# Fitting a minibinder to a recombinase catalytic domain

A tryptophan, with its broad indole ring, sits on a strand at the site considered here, close to an arginine and a tyrosine. The target is a resolvase/invertase-type recombinase catalytic domain-containing protein from Eubacteriales, and the binder is a helical miniprotein of 63 residues. All structures and outcomes below are computed, and none has been measured.

Target sequence: MPKCCLYCRVDGASTESNRLAMNQQLTALRSLAGQLGFSISAEMLQYESGLDANRQSIRTLIRDARHGVYDRVLVMNGDRLARDAEGLAAIGEKLTAAGVWFYCPDGEIDLAPAYSHGYFRVATMEQTM

Starting binder: MIEEILRQFPLTEPERRRFLEPLEEFARLPGGAEIVEEAAAYFLPGANPARILRRVAEALRAQ

This is the structural model for those sequences.
């Protein structure tokens, strides 16, 4: 059974309102993991800004993926991982190199081409061009 | 052969199909085993994508 991490993030402190929003994310991602047939090996619940793409929660997410704790990451959207496109791409590349696939409620998302035809296409084009 | 290799790993059916399609294309290309092995180097050696790609490359060279 594939192993996944549920990564939930809400901007700001753990207020009553933010805890409700966090629980809504967690509930949705637990349901998604069940629908996909994934075993939940980690749940990360972060009350913090997504502006720092090198924050400790991201470093932990990448480190645990590199150690094989999980190879799927479920998020409500890419915005949960990083608020900017450059940060999101950097996180996606590091996780993809560790063998991670990404999912959100709308389906599988490709934050880097390593799981998609893109990495195979790049390798093929470099040899055939 | 490639499908047998993929079934040894914890993949969903859509994930397996996504691997299978490009691997079958590369297997038909000149130097396909080398292409597959080069792609494996993108991933950490212990990660399942690297393990899959190396097994496929080995199998292609053995044919």
């Amino acid at each position: 059974m594939p192993k996944c991490c549920l990564y939930c993030r809400v901007d700001g402190a753990s207020t009553e309102s933010n805890r409700l929003a966090m629980n809504q994310q967690l509930t949705a991602l637990r349901s998604l993991a069940g629908q996909l047939g994934f075993s939940i090996s980690a749940e990360m619940l972060q009350y913090e800004s997504g502006l720092d793409a090198n924050r400790q929660s991201i470093r932990t997410l990448i480190r645990d993926a590199r150690h094989g704790v999980y190879d799927r990451v479920l998020v409500m959207n890419g915005d949960r991982l990083a608020r900017d496109a450059e940060g999101l791409a950097a996180i996606g590349e590091k996780l993809t190199a560790a063998g991670v696939w990404f999912y959100c409620p709308d389906g599988e998302i490709d934050l880097a081409p390593a799981y998609s035809h893109g990495y195979f296409r790049v390798a093929t084009m470099e040899q055939t061009m | 052969m490639i499908e047998e290799i993929l079934r040894q790993f914890p993949l969903t059916e859509p994930e397996r199909r996504r691997f299978l399609e490009p691997l079958e294309e590369f297997a038909r290309l000149p130097g396909g085993a080398e292409i597959v092995e080069e792609a494996a180097a993108y991933f950490l050696p212990g990660a399942n994508p690297a393990r899959i790609l190396r097994r496929v490359a080995e199998a292609l060279r053995a044919q």

That tryptophan is the target's Trp101, and its neighbors are Arg72 and Tyr103. The binder's helix 2 lies against them, while the loop after its helix 3 meets a target helix at Thr96, Ala97 and Ala98. Each step edits the template, meaning the best binder so far, and is judged against it.

## Helix 2 and the binder's flank

Step 1 combines Glu15→Arg with Glu21→Asp, and the pair scores far below the template. The binder's Glu15 forms a salt bridge with target Arg72, hydrogen-bonds to Tyr103 and rests against Trp101, whereas its Glu21 has no lasting contact. The variant cannot be placed with confidence. Setting one arginine opposite another is the likely problem, although the two edits are not separated.

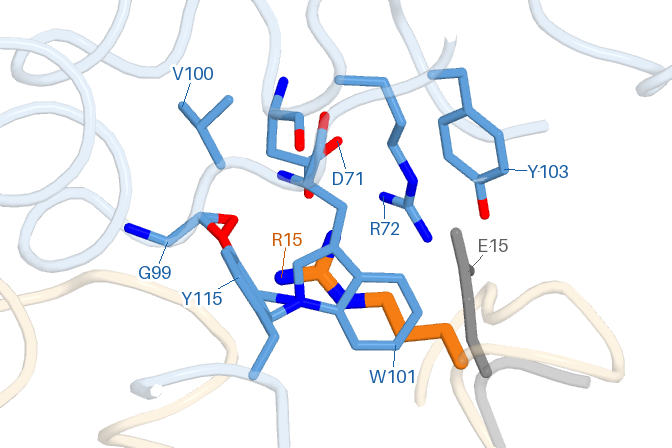
Glu15→Arg, overlaid on the earlier pose near target Arg72, Trp101 and Tyr103, with the old side chain gray, the new one orange and target residues blue. Here and below, any dashes link polar atoms that lie close in one sampled model; the discussion ignores those that don't recur across predictions.

In step 2, Leu29→Ile and Glu34→Arg together are expected to hurt badly. The binder's Leu29 only grazes target Thr124, and its Glu34 makes no steady contact, yet the variant has no reliable pose. The contacts do not explain this.

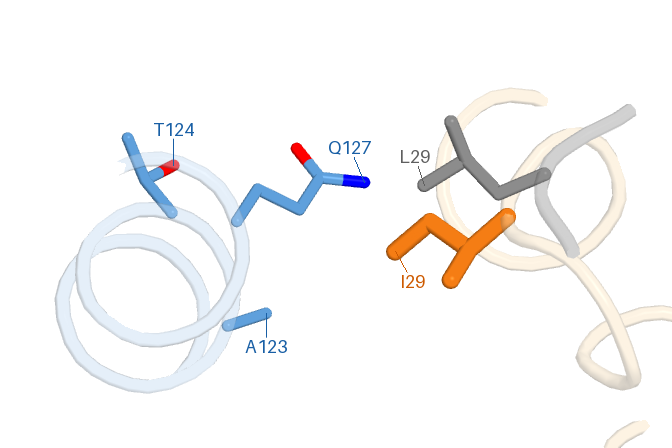
Leu29→Ile beside target Ala123, Thr124 and Gln127.

## The loops and helix 3

Step 3 makes Leu44→Gln, and predicted binding is improved. The leucine lies against target Arg66 and Ala98, with a backbone-to-backbone hydrogen bond to Ala97. In a shifted pose, glutamine keeps that bond and the Arg66 contact, gives up Ala98, and adds a hydrogen bond to the backbone of Arg66. An amide can pair with a backbone group as leucine's side chain cannot, which probably accounts for the gain. Gln44 enters the template.

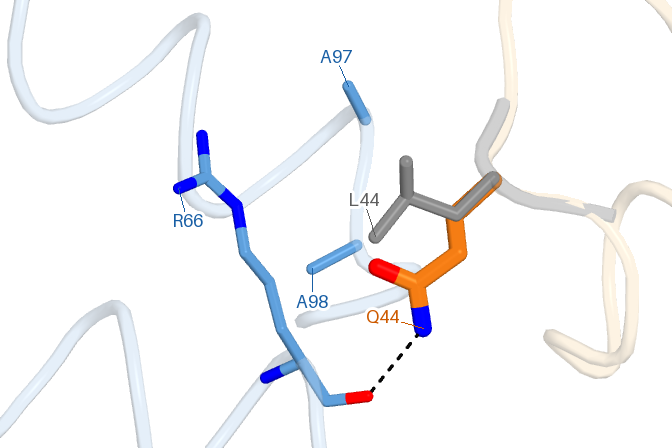
Leu44→Gln with target Arg66, Ala97 and Ala98.

With Thr12→Ile and Leu53→Lys in step 4, predicted binding is sharply reduced. The binder's Thr12 touches target Phe38 and hydrogen-bonds to Tyr103, while its Leu53, on helix 4, has no steady contact in this template. No dependable pose emerges. Isoleucine lacks threonine's hydroxyl, and lysine puts a charge in place of a hydrophobic group, so either could be responsible.

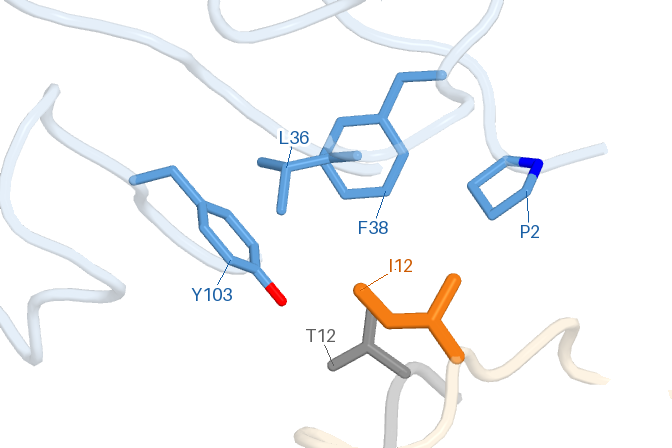
Thr12→Ile near target Pro2, Leu36, Phe38 and Tyr103.

Step 5, Phe43→Ile, scores far below the template. The phenyl ring sits against target Thr96 and Ala97, but isoleucine holds no contact and the binder adopts a different pose. These small target residues seem to offer a surface that a broad ring can cover and a shorter, branched side chain cannot.

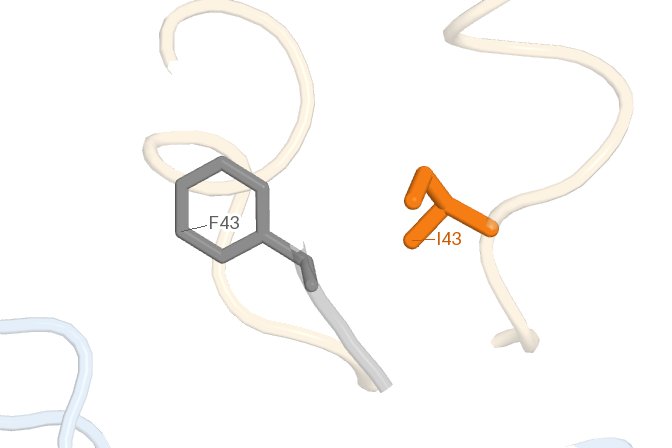
Phe43→Ile, with the old binder laid onto the new pose and no target residue near enough to draw.

Ala39→Phe in step 6 leaves predicted binding essentially unchanged. The alanine, on helix 3, just brushes target Gly118 and Phe120, and the larger ring finds no steady partner. The pose shifts and the binder's Gln44 picks up target Ala98, but with no net benefit the template keeps Ala39.

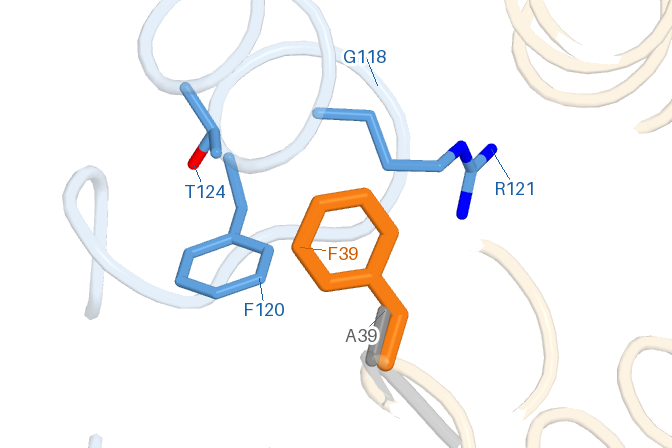
Ala39→Phe near target Gly118, Phe120, Arg121 and Thr124.

## Around the target's Trp101 and Arg72

Step 7 introduces Phe19→Trp, which is expected to hurt considerably. The binder's Phe19 rests against target Trp101, and with tryptophan in its place the model finds no convincing complex. A rigid double ring may be too bulky for this space.

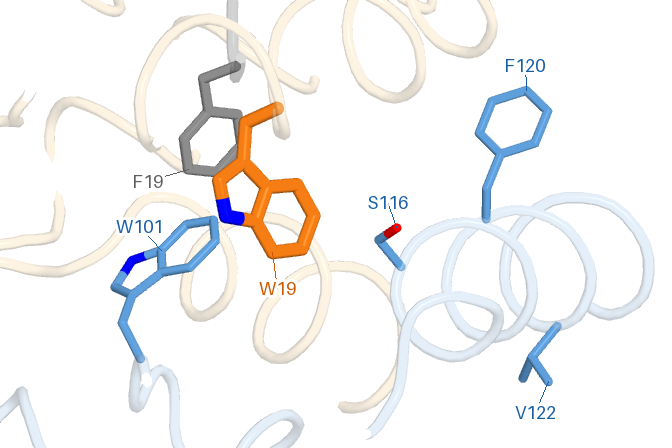
Phe19→Trp among target Trp101, Ser116, Phe120 and Val122.

Pro10→Tyr, in step 8, scores far below the template. The binder's Pro10 sits in a loop and hydrogen-bonds to target Arg72 through its backbone. The variant's placement is uncertain, and since tyrosine could in principle make the same bond, the contacts leave the result unexplained.

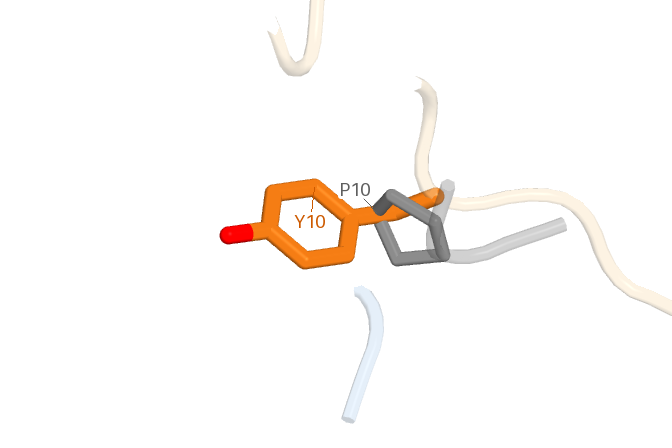
Pro10→Tyr overlaid on the earlier pose, with no target residue close enough to show.

In step 9, Glu15→Ala greatly reduces predicted binding. A methyl group can neither pair with target Arg72 nor hydrogen-bond to Tyr103, and it offers Trp101 less surface. No trustworthy pose remains. Because this edit stands alone, it shows that the prediction depends on the glutamate side chain.

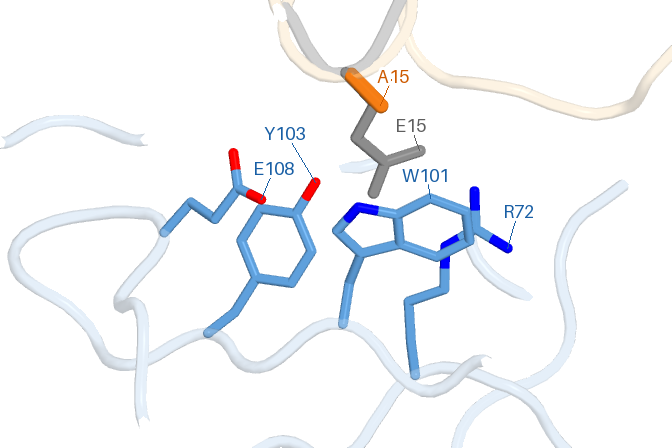
Glu15→Ala laid onto the earlier pose beside target Arg72, Trp101, Tyr103 and Glu108.

Step 10 tries Glu15→Gln, and this too is expected to hurt severely. Glutamine has nearly the shape of glutamate and can still form hydrogen bonds, yet the binder is not placed reliably. That points to the negative charge, and its salt bridge with target Arg72, as the feature that matters.

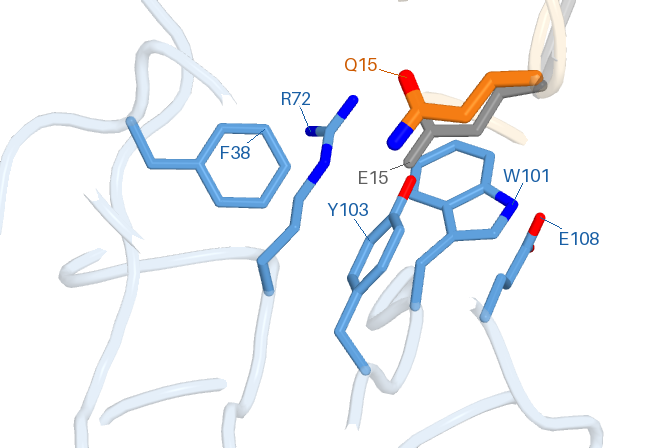
Glu15→Gln superimposed on the earlier pose, with target Phe38, Arg72, Trp101 and Tyr103.

After Pro10→Glu in step 11, predicted binding is about the same. The backbone bond to target Arg72 survives a shift in pose, and the glutamate touches target Met1 and Pro2, hydrogen-bonding to the backbone of Met1. Contacts with a chain end, which is often mobile, may be worth little. Proline is evidently not the only residue that works here, but it stays in the template.

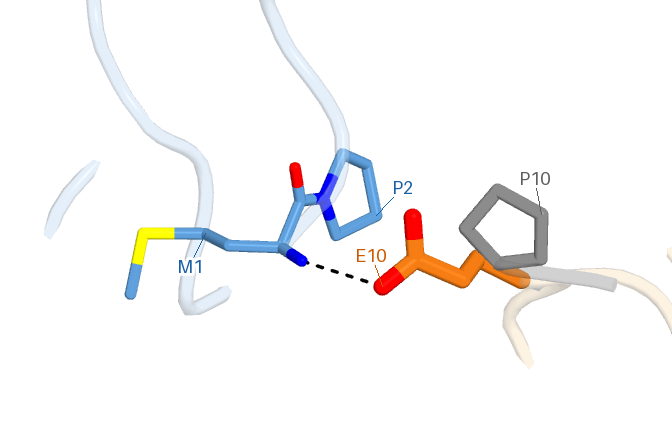
Pro10→Glu next to target Met1 and Pro2.

Step 12, Phe19→Gln, scores above the template. The contact with target Trp101 disappears, and glutamine gains no steady partner of its own. As the pose shifts, however, the binder's Thr12 reaches target Pro2 and its Gln44 reaches Ala98. Given the tryptophan result, a slimmer, flexible side chain may let the binder settle better than a ring does. Gln19 is carried forward.

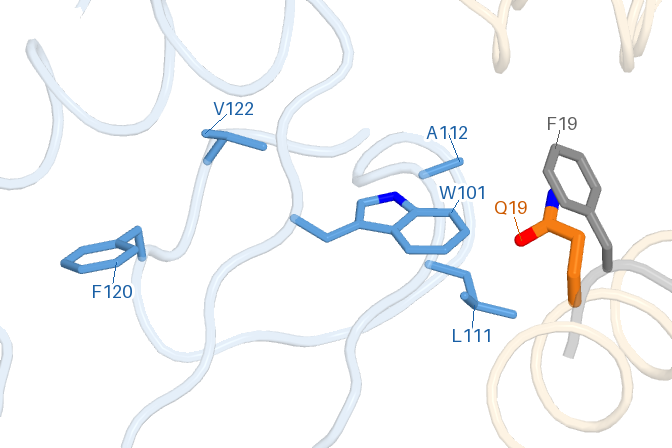
Phe19→Gln with target Trp101, Leu111, Ala112, Phe120 and Val122.

Step 13 repeats Glu15→Ala on the new template, and predicted binding is again heavily reduced. The glutamate still engages target Arg72, Trp101 and Tyr103, and without it the pose is unresolved. The gain at binder position 19 does not make those interactions dispensable.

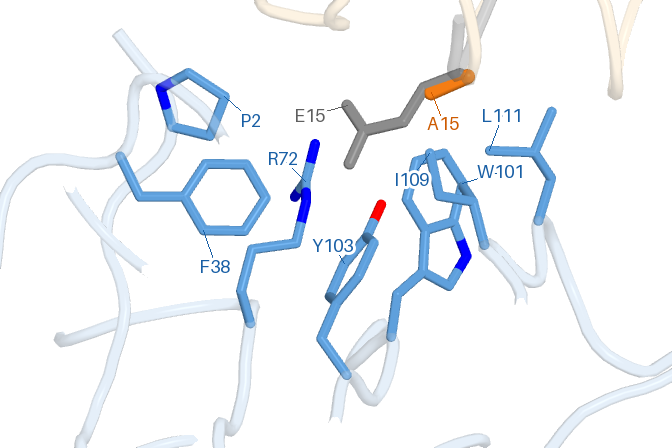
Glu15→Ala overlaid on the earlier pose, near target Phe38, Arg72, Trp101 and Tyr103.

Pairing Glu15→Ala with Arg18→Tyr in step 14 gives a design that scores far below the template, with no credible pose. The binder's Arg18 only skims target Glu108 and His117 at this stage. Losing Glu15 is enough to explain the result, so all we learn about the tyrosine is that it does not compensate.

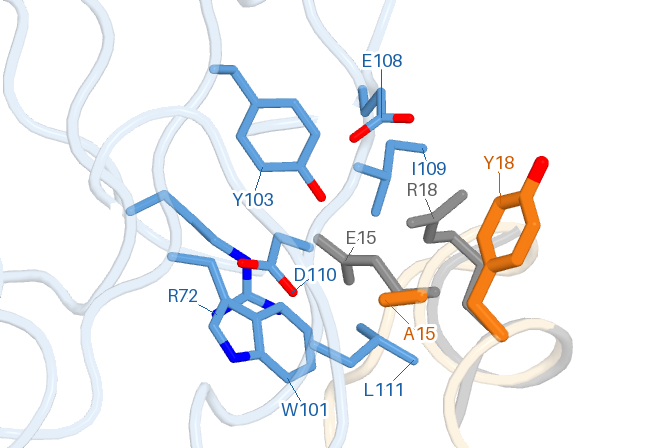
Arg18→Tyr and Glu15→Ala on the earlier pose, with target Arg72, Trp101, Tyr103 and Glu108.

Step 15 brings Gln19→Arg and Phe26→Tyr, which together are expected to help. Neither old residue has a steady contact. The new Arg19 lies against target Trp101 and Phe120 and forms a salt bridge with Glu108, while Tyr26 lightly touches target His117. Elsewhere, the binder's Arg18 gains a hydrogen bond to target Tyr103, its Pro22 meets Arg121, and its Thr12 loses Pro2.

Arginine suits a patch of aromatic rings beside an acid, because its flexible chain can follow the rings and end in a positive charge. It is the likelier contributor, but neither edit is tested alone. Both join the template.

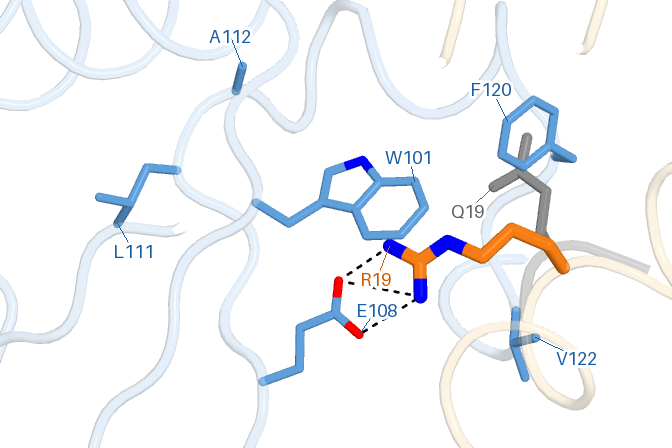
Gln19→Arg among target Trp101, Glu108, Leu111 and Phe120.

## Helices 3 and 4 and the surrounding site

In step 16, Leu53→Ser strongly reduces predicted binding. The binder's Leu53 now rests against target Phe120, and the serine variant has no well-defined pose. A small polar group is a poor partner for that ring. Leucine may also support the binder's own fold, which would fit step 4, where it has no steady target contact.

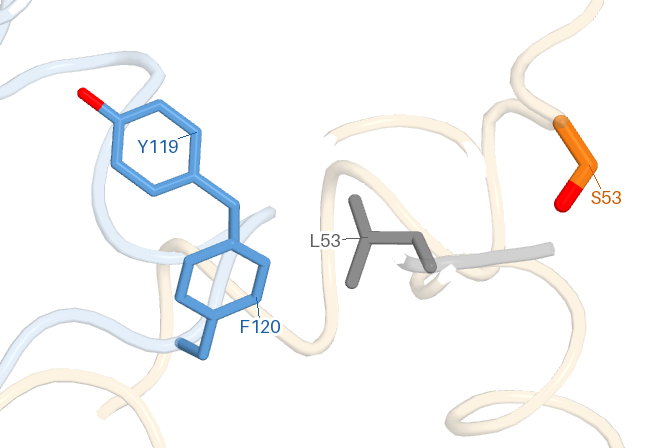
Leu53→Ser laid onto the earlier pose near target Tyr119 and Phe120.

Tyr42→Arg, step 17, scores level with the template. The tyrosine hydrogen-bonds to the backbone of target Glu93 and contacts Thr96, Ala97 and Tyr115. Arginine keeps only Tyr115, adding a hydrogen bond to it through the binder's backbone, while the binder's Thr12 regains target Pro2. The exchange appears roughly even, and Tyr42 is retained.

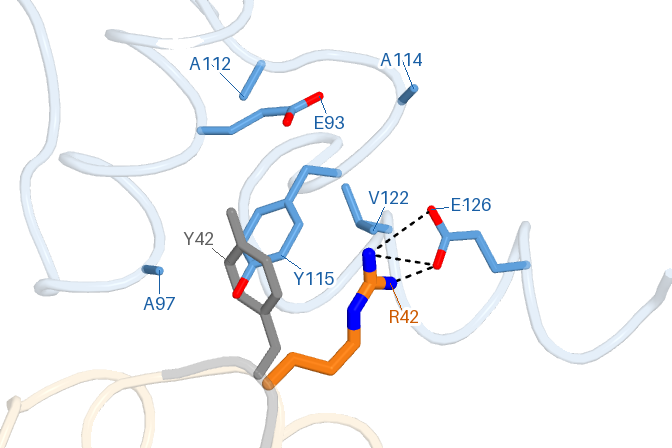
Tyr42→Arg with target Glu93, Ala97 and Tyr115.

Step 18 joins Glu15→Leu to Leu53→Phe, a combination expected to hurt greatly. The binder's Glu15 nestles among target Phe38, Trp101 and Tyr103, which might seem a good home for leucine, but leucine cannot keep the Arg72 salt bridge or the Tyr103 hydrogen bond. No firm pose is found. The lost glutamate would explain that, so the effect of phenylalanine opposite target Phe120 remains unknown.

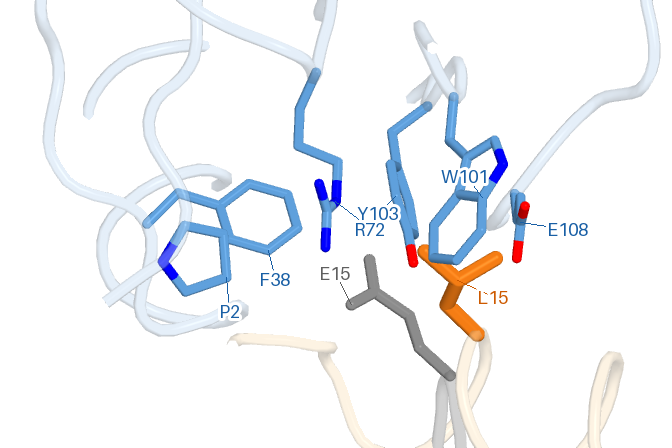
Glu15→Leu overlaid on the earlier pose among target Phe38, Arg72, Trp101 and Tyr103.

With Asn48→Ser in step 19, predicted binding is much reduced. The asparagine, on helix 4, hydrogen-bonds to target Asp71, whereas serine makes only a glancing contact. The binder's Leu53 also loses target Phe120. Serine is probably too short to keep the bond, which may help hold this helix in position.

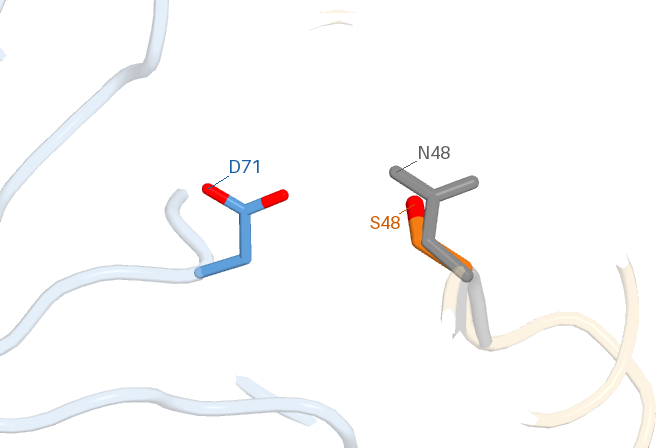
Asn48→Ser beside target Asp71.

## What the target wants from a binder

The best design is the template from step 15, which differs from the start by Phe19→Arg, Phe26→Tyr and Leu44→Gln. It scores far above the starting binder, and its interface is predicted with confidence.

Final binder: MIEEILRQFPLTEPERRRRLEPLEEYARLPGGAEIVEEAAAYFQPGANPARILRRVAEALRAQ

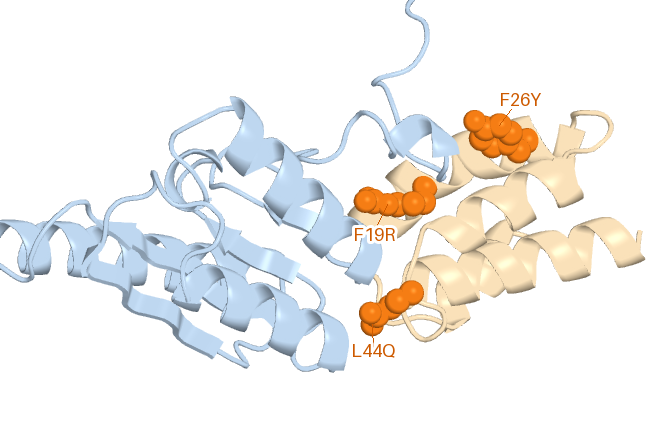
The whole final complex, with the target pale blue, the binder pale orange and the side chains that differ from the start as orange spheres.

Above all, the predictions favor glutamate at binder position 15, paired with target Arg72 and hydrogen-bonded to Tyr103. Even glutamine is no substitute. At binder position 19 they favor a flexible polar side chain over a ring. The best design, which also carries Tyr26, has arginine there, lying across target Trp101 and Phe120 and joining the binder's Arg18 in salt bridges to target Glu108.

In the loop after helix 3, the predictions favor the ring of Phe43 over target Thr96 and Ala97, and the amide of Gln44 at the backbone of target Arg66. On helix 4, they favor Asn48 reaching target Asp71 and a hydrophobic Leu53 against target Phe120.

The binder tolerates glutamate at position 10, phenylalanine at 39 and arginine at 42, without predicted gain. The predictions argue against removing the charge at position 15, placing tyrosine at 10 or tryptophan at 19, and shrinking the side chains at 43, 48 or 53.